The target is an AraC family ligand binding domain-containing protein from Alphaproteobacteria, possibly a single domain of it, with the sequence: MSAIRRVRSSERVFSQIGGPPGTITVSRDVSTKESQSFGVSVGLFENCDMEWTVLYDEYMYILEGTLSLETREGTFDLEPGDGIWLPDGTWMVYRAEFARAVIVVEPVNWREIHGYE

The starting binder is a 126-residue nanobody (VHH): EVQLQASGGGLVQAGGSLRLSCAASGRTFSIYAMAWFRQAPGKEREFVTAILLFSDLKSYTDSVKGRFTISRDNAKNTVYLEMNSLKPEDTAVYYCATSLRSPVGKPSQESAYDYWGQGTQVTVSS

Here is the predicted structure of the unmutated complex.
Amino acid sequence: MSAIRRVRSSERVFSQIGGPPGTITVSRDVSTKESQSFGVSVGLFENCDMEWTVLYDEYMYILEGTLSLETREGTFDLEPGDGIWLPDGTWMVYRAEFARAVIVVEPVNWREIHGYE
Amino acid sequence: EVQLQASGGGLVQAGGSLRLSCAASGRTFSIYAMAWFRQAPGKEREFVTAILLFSDLKSYTDSVKGRFTISRDNAKNTVYLEMNSLKPEDTAVYYCATSLRSPVGKPSQESAYDYWGQGTQVTVSS
């Protein structure tokens, strides 16, 4: 049974999930260890240009820098304070020189559902 | 064009191990993912495993989880399949395949892969 848990900024450890070119790294604040529904990460996008089709519902909120998302509905340039909803199955290209964002996904166990580790 | 050369197959007794290699050559700078499929006599080709070269994502079909491990050497444009605890039902021609774009949906779909190797035979005797 999970208790309330604060995540301090200084405690985060980032793991690469994308690139090259550049990197996309995440630190998972809420994972399958805490949640049976949604997951929450902080992501760092550095000199990245990554095509991806999400296998989950995603919400992103930009904390710092600028993130550009090319989609079939057009290109969205996101600045600090902007958010974006990306439903399951959305194709996109992540582009940034630098961005830091909160990333929310549902379901948190999407890797298991789709046969990824 | 990308050419794929699979090797390392052979005859092995049940419980044994093999290591397959898939080397890519040609215009390899755009390879996004590499995968292994297999086809037993009289059966449809089926997905075994995949790895994305730009991330840490790997996928395995259920029947090989815990026994097979995919790995990569990006400098050599090569992926490896370590097969342990082999069973007679693993007998098949193993094909490697490559995708030049982000997977759409699941890595198990043959339509996700653009180039295919000729395959290497794995035979597991009882």

Residues are numbered sequentially along each chain, not by an antibody scheme. The site spans the target's strands around Gln16–Gly18 and Met50–Val54, and its C-terminal helix and tail. At the outset, binder Tyr32 in CDR1 hydrogen bonds to the backbone of target Glu51, CDR2 reaches target Gly19, Trp52 and the Gly115–Glu117 tail, and binder Pro107 in CDR3 rests against target Tyr116.

All structures and binding effects described here come from computation, and none is an experimental observation. Each design is made from, and compared with, the best one so far, called the template.

## Design 1: position 102 in CDR3

S102K is predicted to be deleterious. Binder Ser102 only grazes target Glu51, Trp52 and Thr53, and with lysine the complex cannot be modelled reliably. A long, charged side chain may be hard to fit against this strand, despite the nearby glutamate.

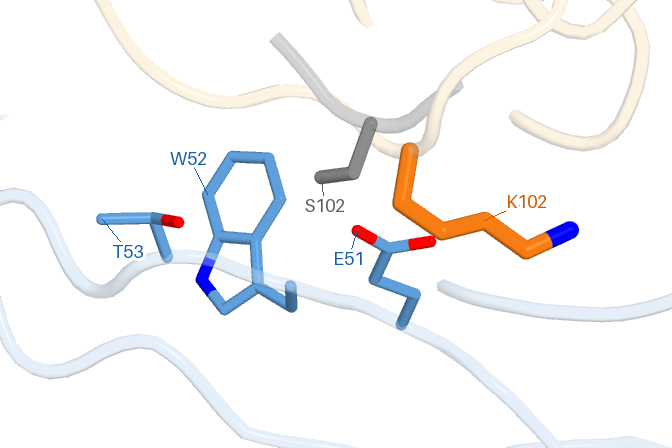
S102K, laid onto the template's pose, beside target Glu51, Trp52 and Thr53, with the old side chain in gray, the new one in orange and target residues in blue. The close-ups each come from a single predicted structure, whose polar contacts are dashed; a bond that most other predictions lack is treated as absent in the text.

## Design 2: position 52 in CDR2

With L52P, predicted binding is far weaker. Binder Leu52 makes only marginal contact with target Trp52, yet the proline variant has no dependable docking arrangement. Proline removes a backbone hydrogen-bond donor and restricts the chain, so it probably distorts the start of CDR2.

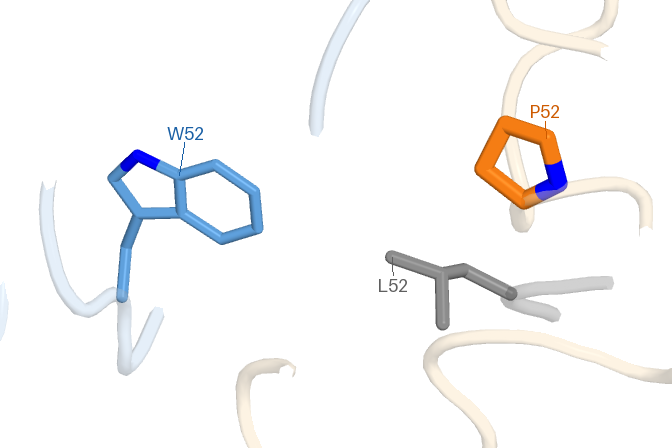
L52P next to target Trp52.

## Design 3: position 56 in CDR2

D56F comes out ahead in the prediction. Binder Asp56 scarcely reaches target Gln16, whereas phenylalanine lies along Gln16, Ile17 and Gly18. Glycine leaves the strand's backbone exposed, which plausibly suits a flat ring better than a small carboxylate that prefers water.

Binder Ser55 also gains contact with target Trp52, and binder Tyr32 shifts its hydrogen bond from the backbone of target Glu51 to the side chain. This design becomes the template.

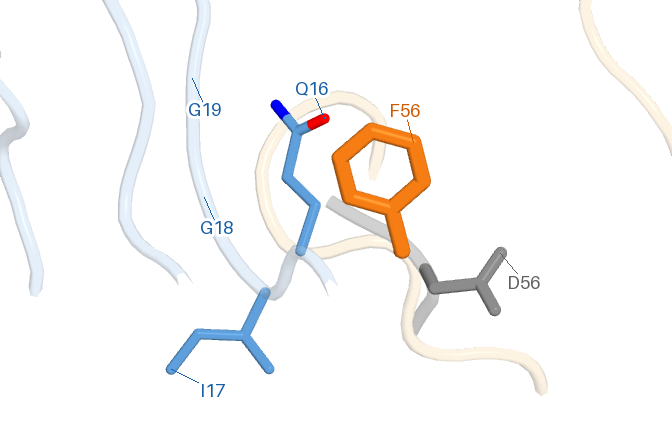
D56F beside target Gln16, Ile17, Gly18 and Gly19.

## Design 4: positions 56, 59 and 105

F56M+S59D+G105A underperforms by a wide margin in silico, and its placement on the target is uncertain. The mutations remove the ring lying along target Gln16–Gly18, replace a serine bonded to the backbone of target Gly115, and add a methyl group near target His114 and Tyr116. Aspartate cannot ordinarily donate a hydrogen bond as serine does, but no mutation can be singled out as the cause.

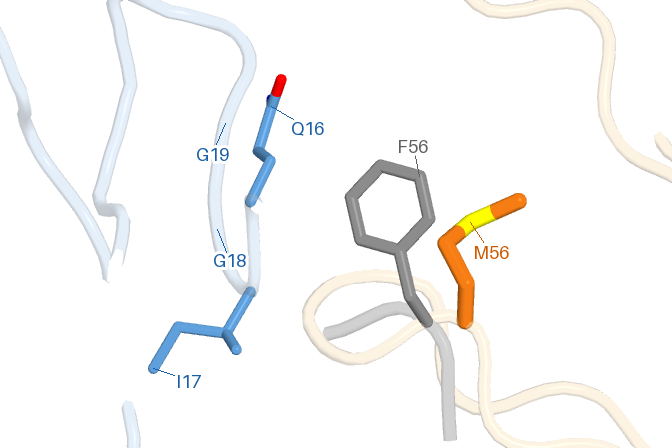
F56M with target Gln16, Ile17, Gly18 and Gly19.

## Design 5: position 105 in CDR3

G105R is predicted to be strongly beneficial. Binder Gly105 sits at the edge of contact with target His114 and Tyr116. Arginine extends against target Leu55 and His114 and forms a salt bridge with Asp88, while its backbone hydrogen bonds to His114. Its long aliphatic stem and charged tip appear well matched to a nonpolar patch that ends in an acid.

Binder Tyr32 loses its contacts with target Glu51, and binder Ser102 now bonds to target Thr53 through its side chain instead of its backbone. Arg105 joins Phe56 in the template.

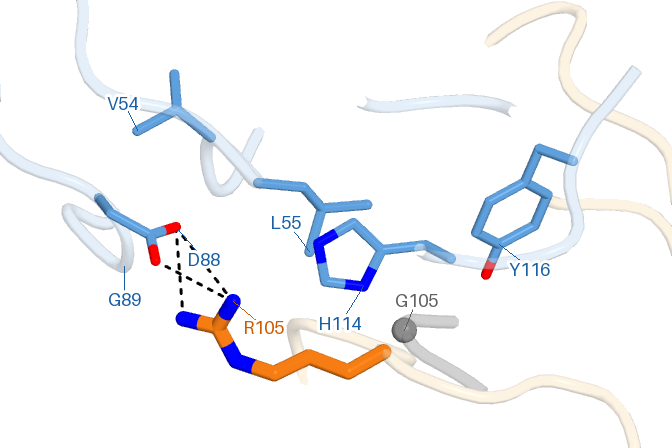
G105R among target Leu55, Asp88, His114 and Tyr116.

## Design 6: positions 55, 59 and 102

S55R+S59R+S102D falls far behind in the prediction. Binder Arg55 trades the serine's contact with target Trp52 for contacts with Ile17, Tyr56 and Trp110, but brings its positive charge close to target Arg28 and Arg111. Binder Arg59 bonds to the backbone of target His114 instead of Gly115, and binder Asp102 to the backbone of target Thr53.

The binder also loses Phe56's contact with target Gln16 and Arg105's backbone bond to target His114. Charge repulsion may outweigh the added contacts, although the three mutations are not separated.

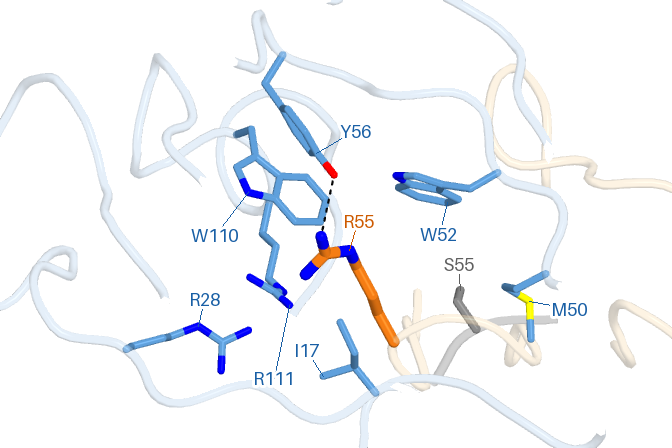
S55R surrounded by target Ile17, Arg28, Trp52, Tyr56, Trp110 and Arg111.

## Design 7: position 103 in CDR3

P103I is predicted to be neutral. Isoleucine covers the same target residues as the proline, Thr53 and Leu55, while binder Arg105 loses its contact with Leu55. The proline ring seems dispensable when another nonpolar group takes its place. The template is unchanged.

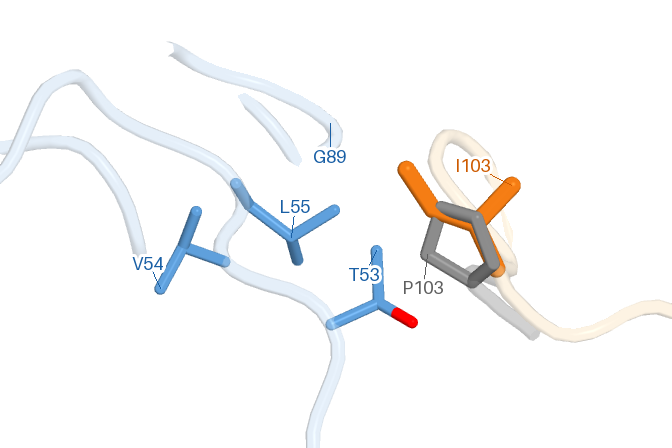
P103I against target Thr53, Val54 and Leu55.

## Design 8: positions 57, 58 and 107

Predicted binding is much weaker for L57M+K58W+P107W, which yields no trustworthy model of the complex. In the template, binder Leu57 nestles among target Trp52, Trp110, Arg111 and Tyr116. Binder Lys58 shares a backbone hydrogen bond with target Glu117, and binder Pro107 leans on target Tyr116. Two tryptophans and a longer side chain at 57 may crowd the target's tail, but their individual effects are unknown.

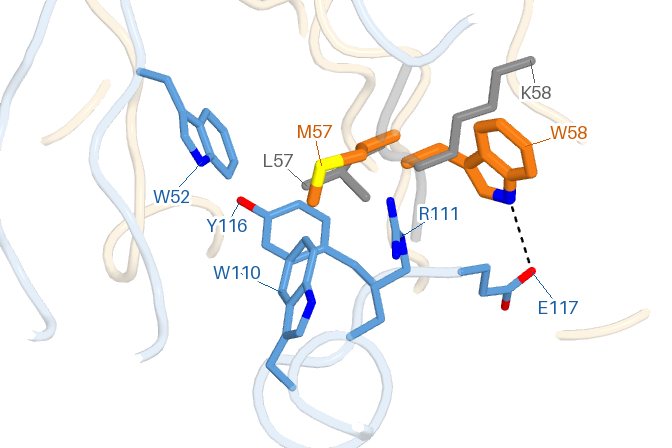
L57M and K58W near target Trp52, Trp110, Arg111, Tyr116 and Glu117.

## Design 9: position 52 in CDR2

L52I leaves predicted binding essentially unchanged. Binder Leu52 by now touches both target Trp52 and Tyr116, and isoleucine keeps only the Tyr116 contact. This tolerance supports the inference that proline's earlier effect arose from the backbone. Leucine stays in the template.

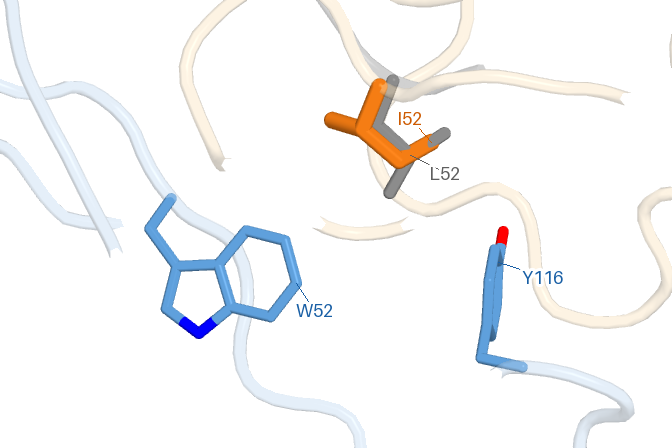
L52I with target Trp52 and Tyr116.

## Design 10: positions 54, 102 and 103

F54K+S102P+P103L outperforms the template in silico. Binder Phe54, which only brushes target Gly18, Gly19, Met50 and Glu51, gives way to a lysine that forms a salt bridge with Glu51. Binder Pro102 gives up the serine's hydrogen bond to target Thr53 and settles against target Trp91. Binder Leu103 retains the contacts with target Thr53 and Leu55, and binder Tyr32 regains its hold on target Glu51.

The new charge pair and the compact proline meeting an aromatic ring are both plausible contributors, though neither is tested alone. All three mutations are carried forward.

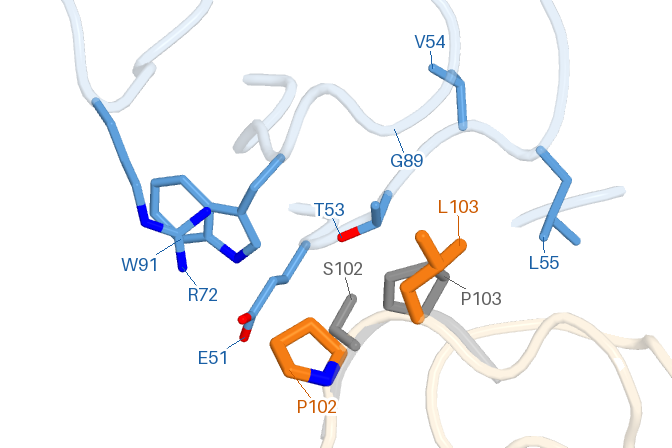
S102P and P103L near target Glu51, Thr53, Leu55 and Trp91.

## Design 11: position 103 in CDR3

The prediction for L103I is about level with the template. Both isomers contact target Thr53 and Leu55, and isoleucine again costs binder Arg105 its contact with Leu55. Nonpolar character seems to matter more here than exact shape, and leucine is retained.

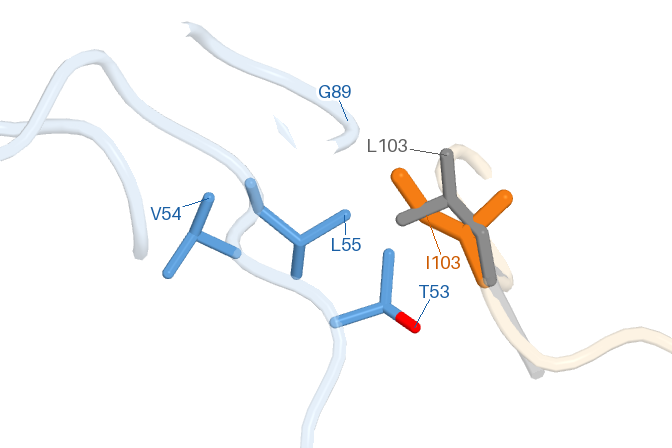
L103I beside target Thr53, Val54 and Leu55.

## Design 12: position 105 in CDR3

R105Y comes out behind in the prediction. Tyrosine preserves the contacts with target Leu55 and His114, including the backbone hydrogen bond, but offers target Asp88 a neutral hydrogen bond in place of a salt bridge. With so much else conserved, the lost positive charge is the likeliest explanation. The template keeps arginine.

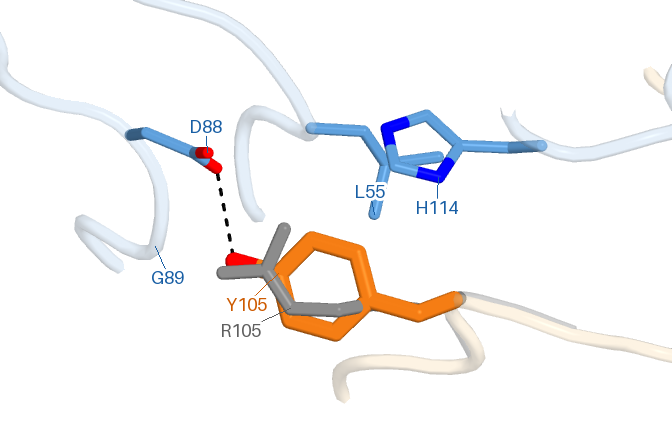
R105Y among target Leu55, Asp88, Gly89 and His114.

## Design 13: position 58 in CDR2

K58T has no clear predicted effect. Binder lysine and threonine make the same backbone-to-backbone hydrogen bond with target Glu117, an interaction that needs no particular side chain. The mutation is not adopted.

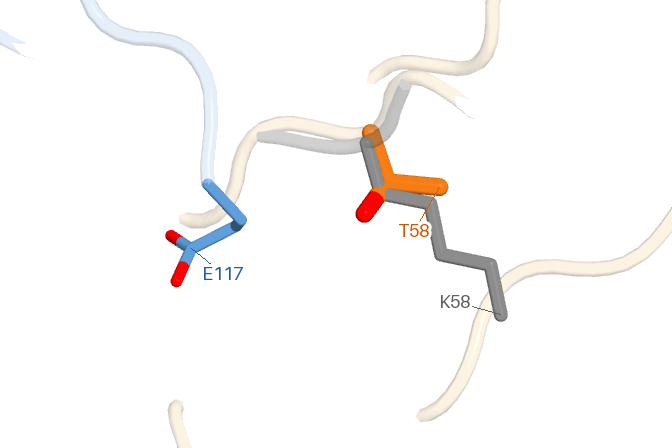
K58T next to target Glu117.

## Design 14: position 54 in CDR2

K54R performs about as well as the template in silico. Arginine reproduces the lysine's salt bridge with target Glu51, suggesting that either long, positive side chain serves. Lysine remains.

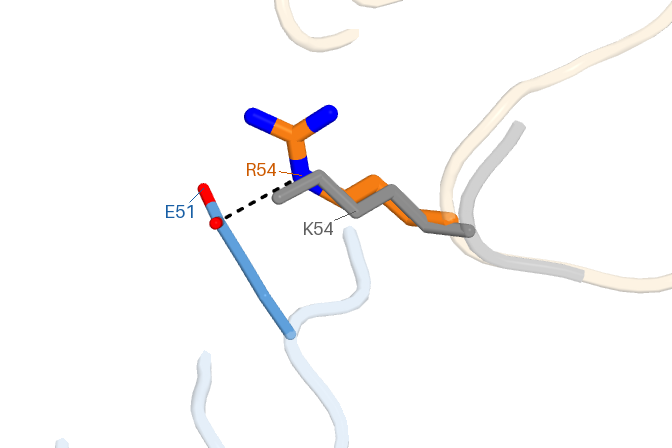
K54R with target Glu51.

## Design 15: position 107 in CDR3

P107H is predicted to be strongly deleterious. Where binder proline simply rests against target Tyr116, histidine adds a hydrogen bond to it and a contact with target Gly115. However, three other CDR3 interactions disappear: binder Pro102 with target Trp91, binder Leu103 with target Leu55, and the backbone bond of binder Arg105 to target His114. The small, rigid proline may hold the loop in a shape that permits all three.

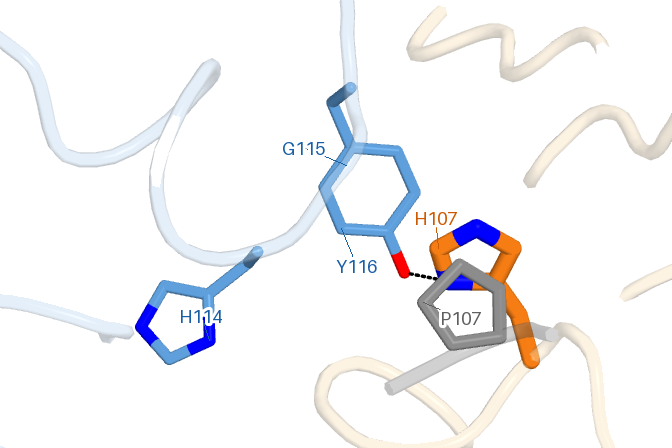
P107H near target His114, Gly115 and Tyr116.

## What the target favors

The best design overall is design 10, which carries F54K+D56F+S102P+P103L+G105R. Its interface is modelled with confidence, and its predicted binding is far stronger than that of the starting nanobody.

Its sequence is: EVQLQASGGGLVQAGGSLRLSCAASGRTFSIYAMAWFRQAPGKEREFVTAILLKSFLKSYTDSVKGRFTISRDNAKNTVYLEMNSLKPEDTAVYYCATSLRPLVRKPSQESAYDYWGQGTQVTVSS

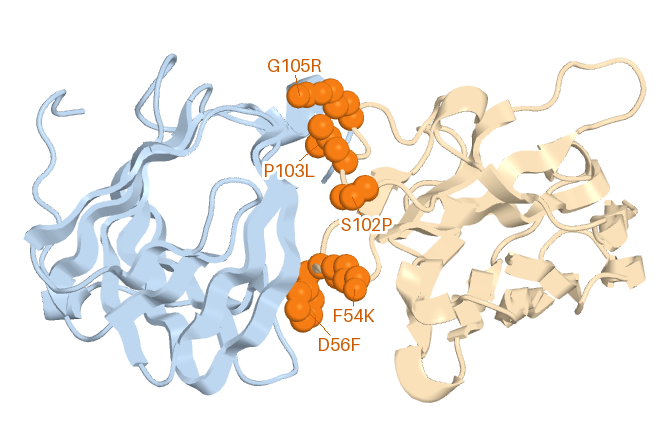
The whole final complex, with the target in pale blue, the binder in pale orange and side chains that differ from the start as orange spheres.

The predictions favor positive charge where the target offers an acid: arginine at binder position 105 for Asp88, and lysine or arginine at 54 for Glu51, which binder Tyr32 also engages. They favor an aromatic ring at 56 along target Gln16–Gly18, and leucine or isoleucine at 52 beside target Tyr116. The best model also has Leu57 among target Trp52, Trp110 and Tyr116, compact Pro102 against target Trp91, and a nonpolar residue at 103 over target Thr53 and Leu55.

The target's tail is held by the binder's Pro107, hydrogen bonds from Ser59 and the backbones of residues 58 and 104, and framework residues Tyr60 and Lys65 at target Glu117. Position 58 accepts either lysine or threonine.

The predictions disfavor proline at 52, lysine at 102, tyrosine in place of Arg105 and histidine in place of Pro107. Less certainly, because the evidence comes from combined mutations, they argue against positive charge at 55 near target Arg28 and Arg111, and against added bulk around the tail.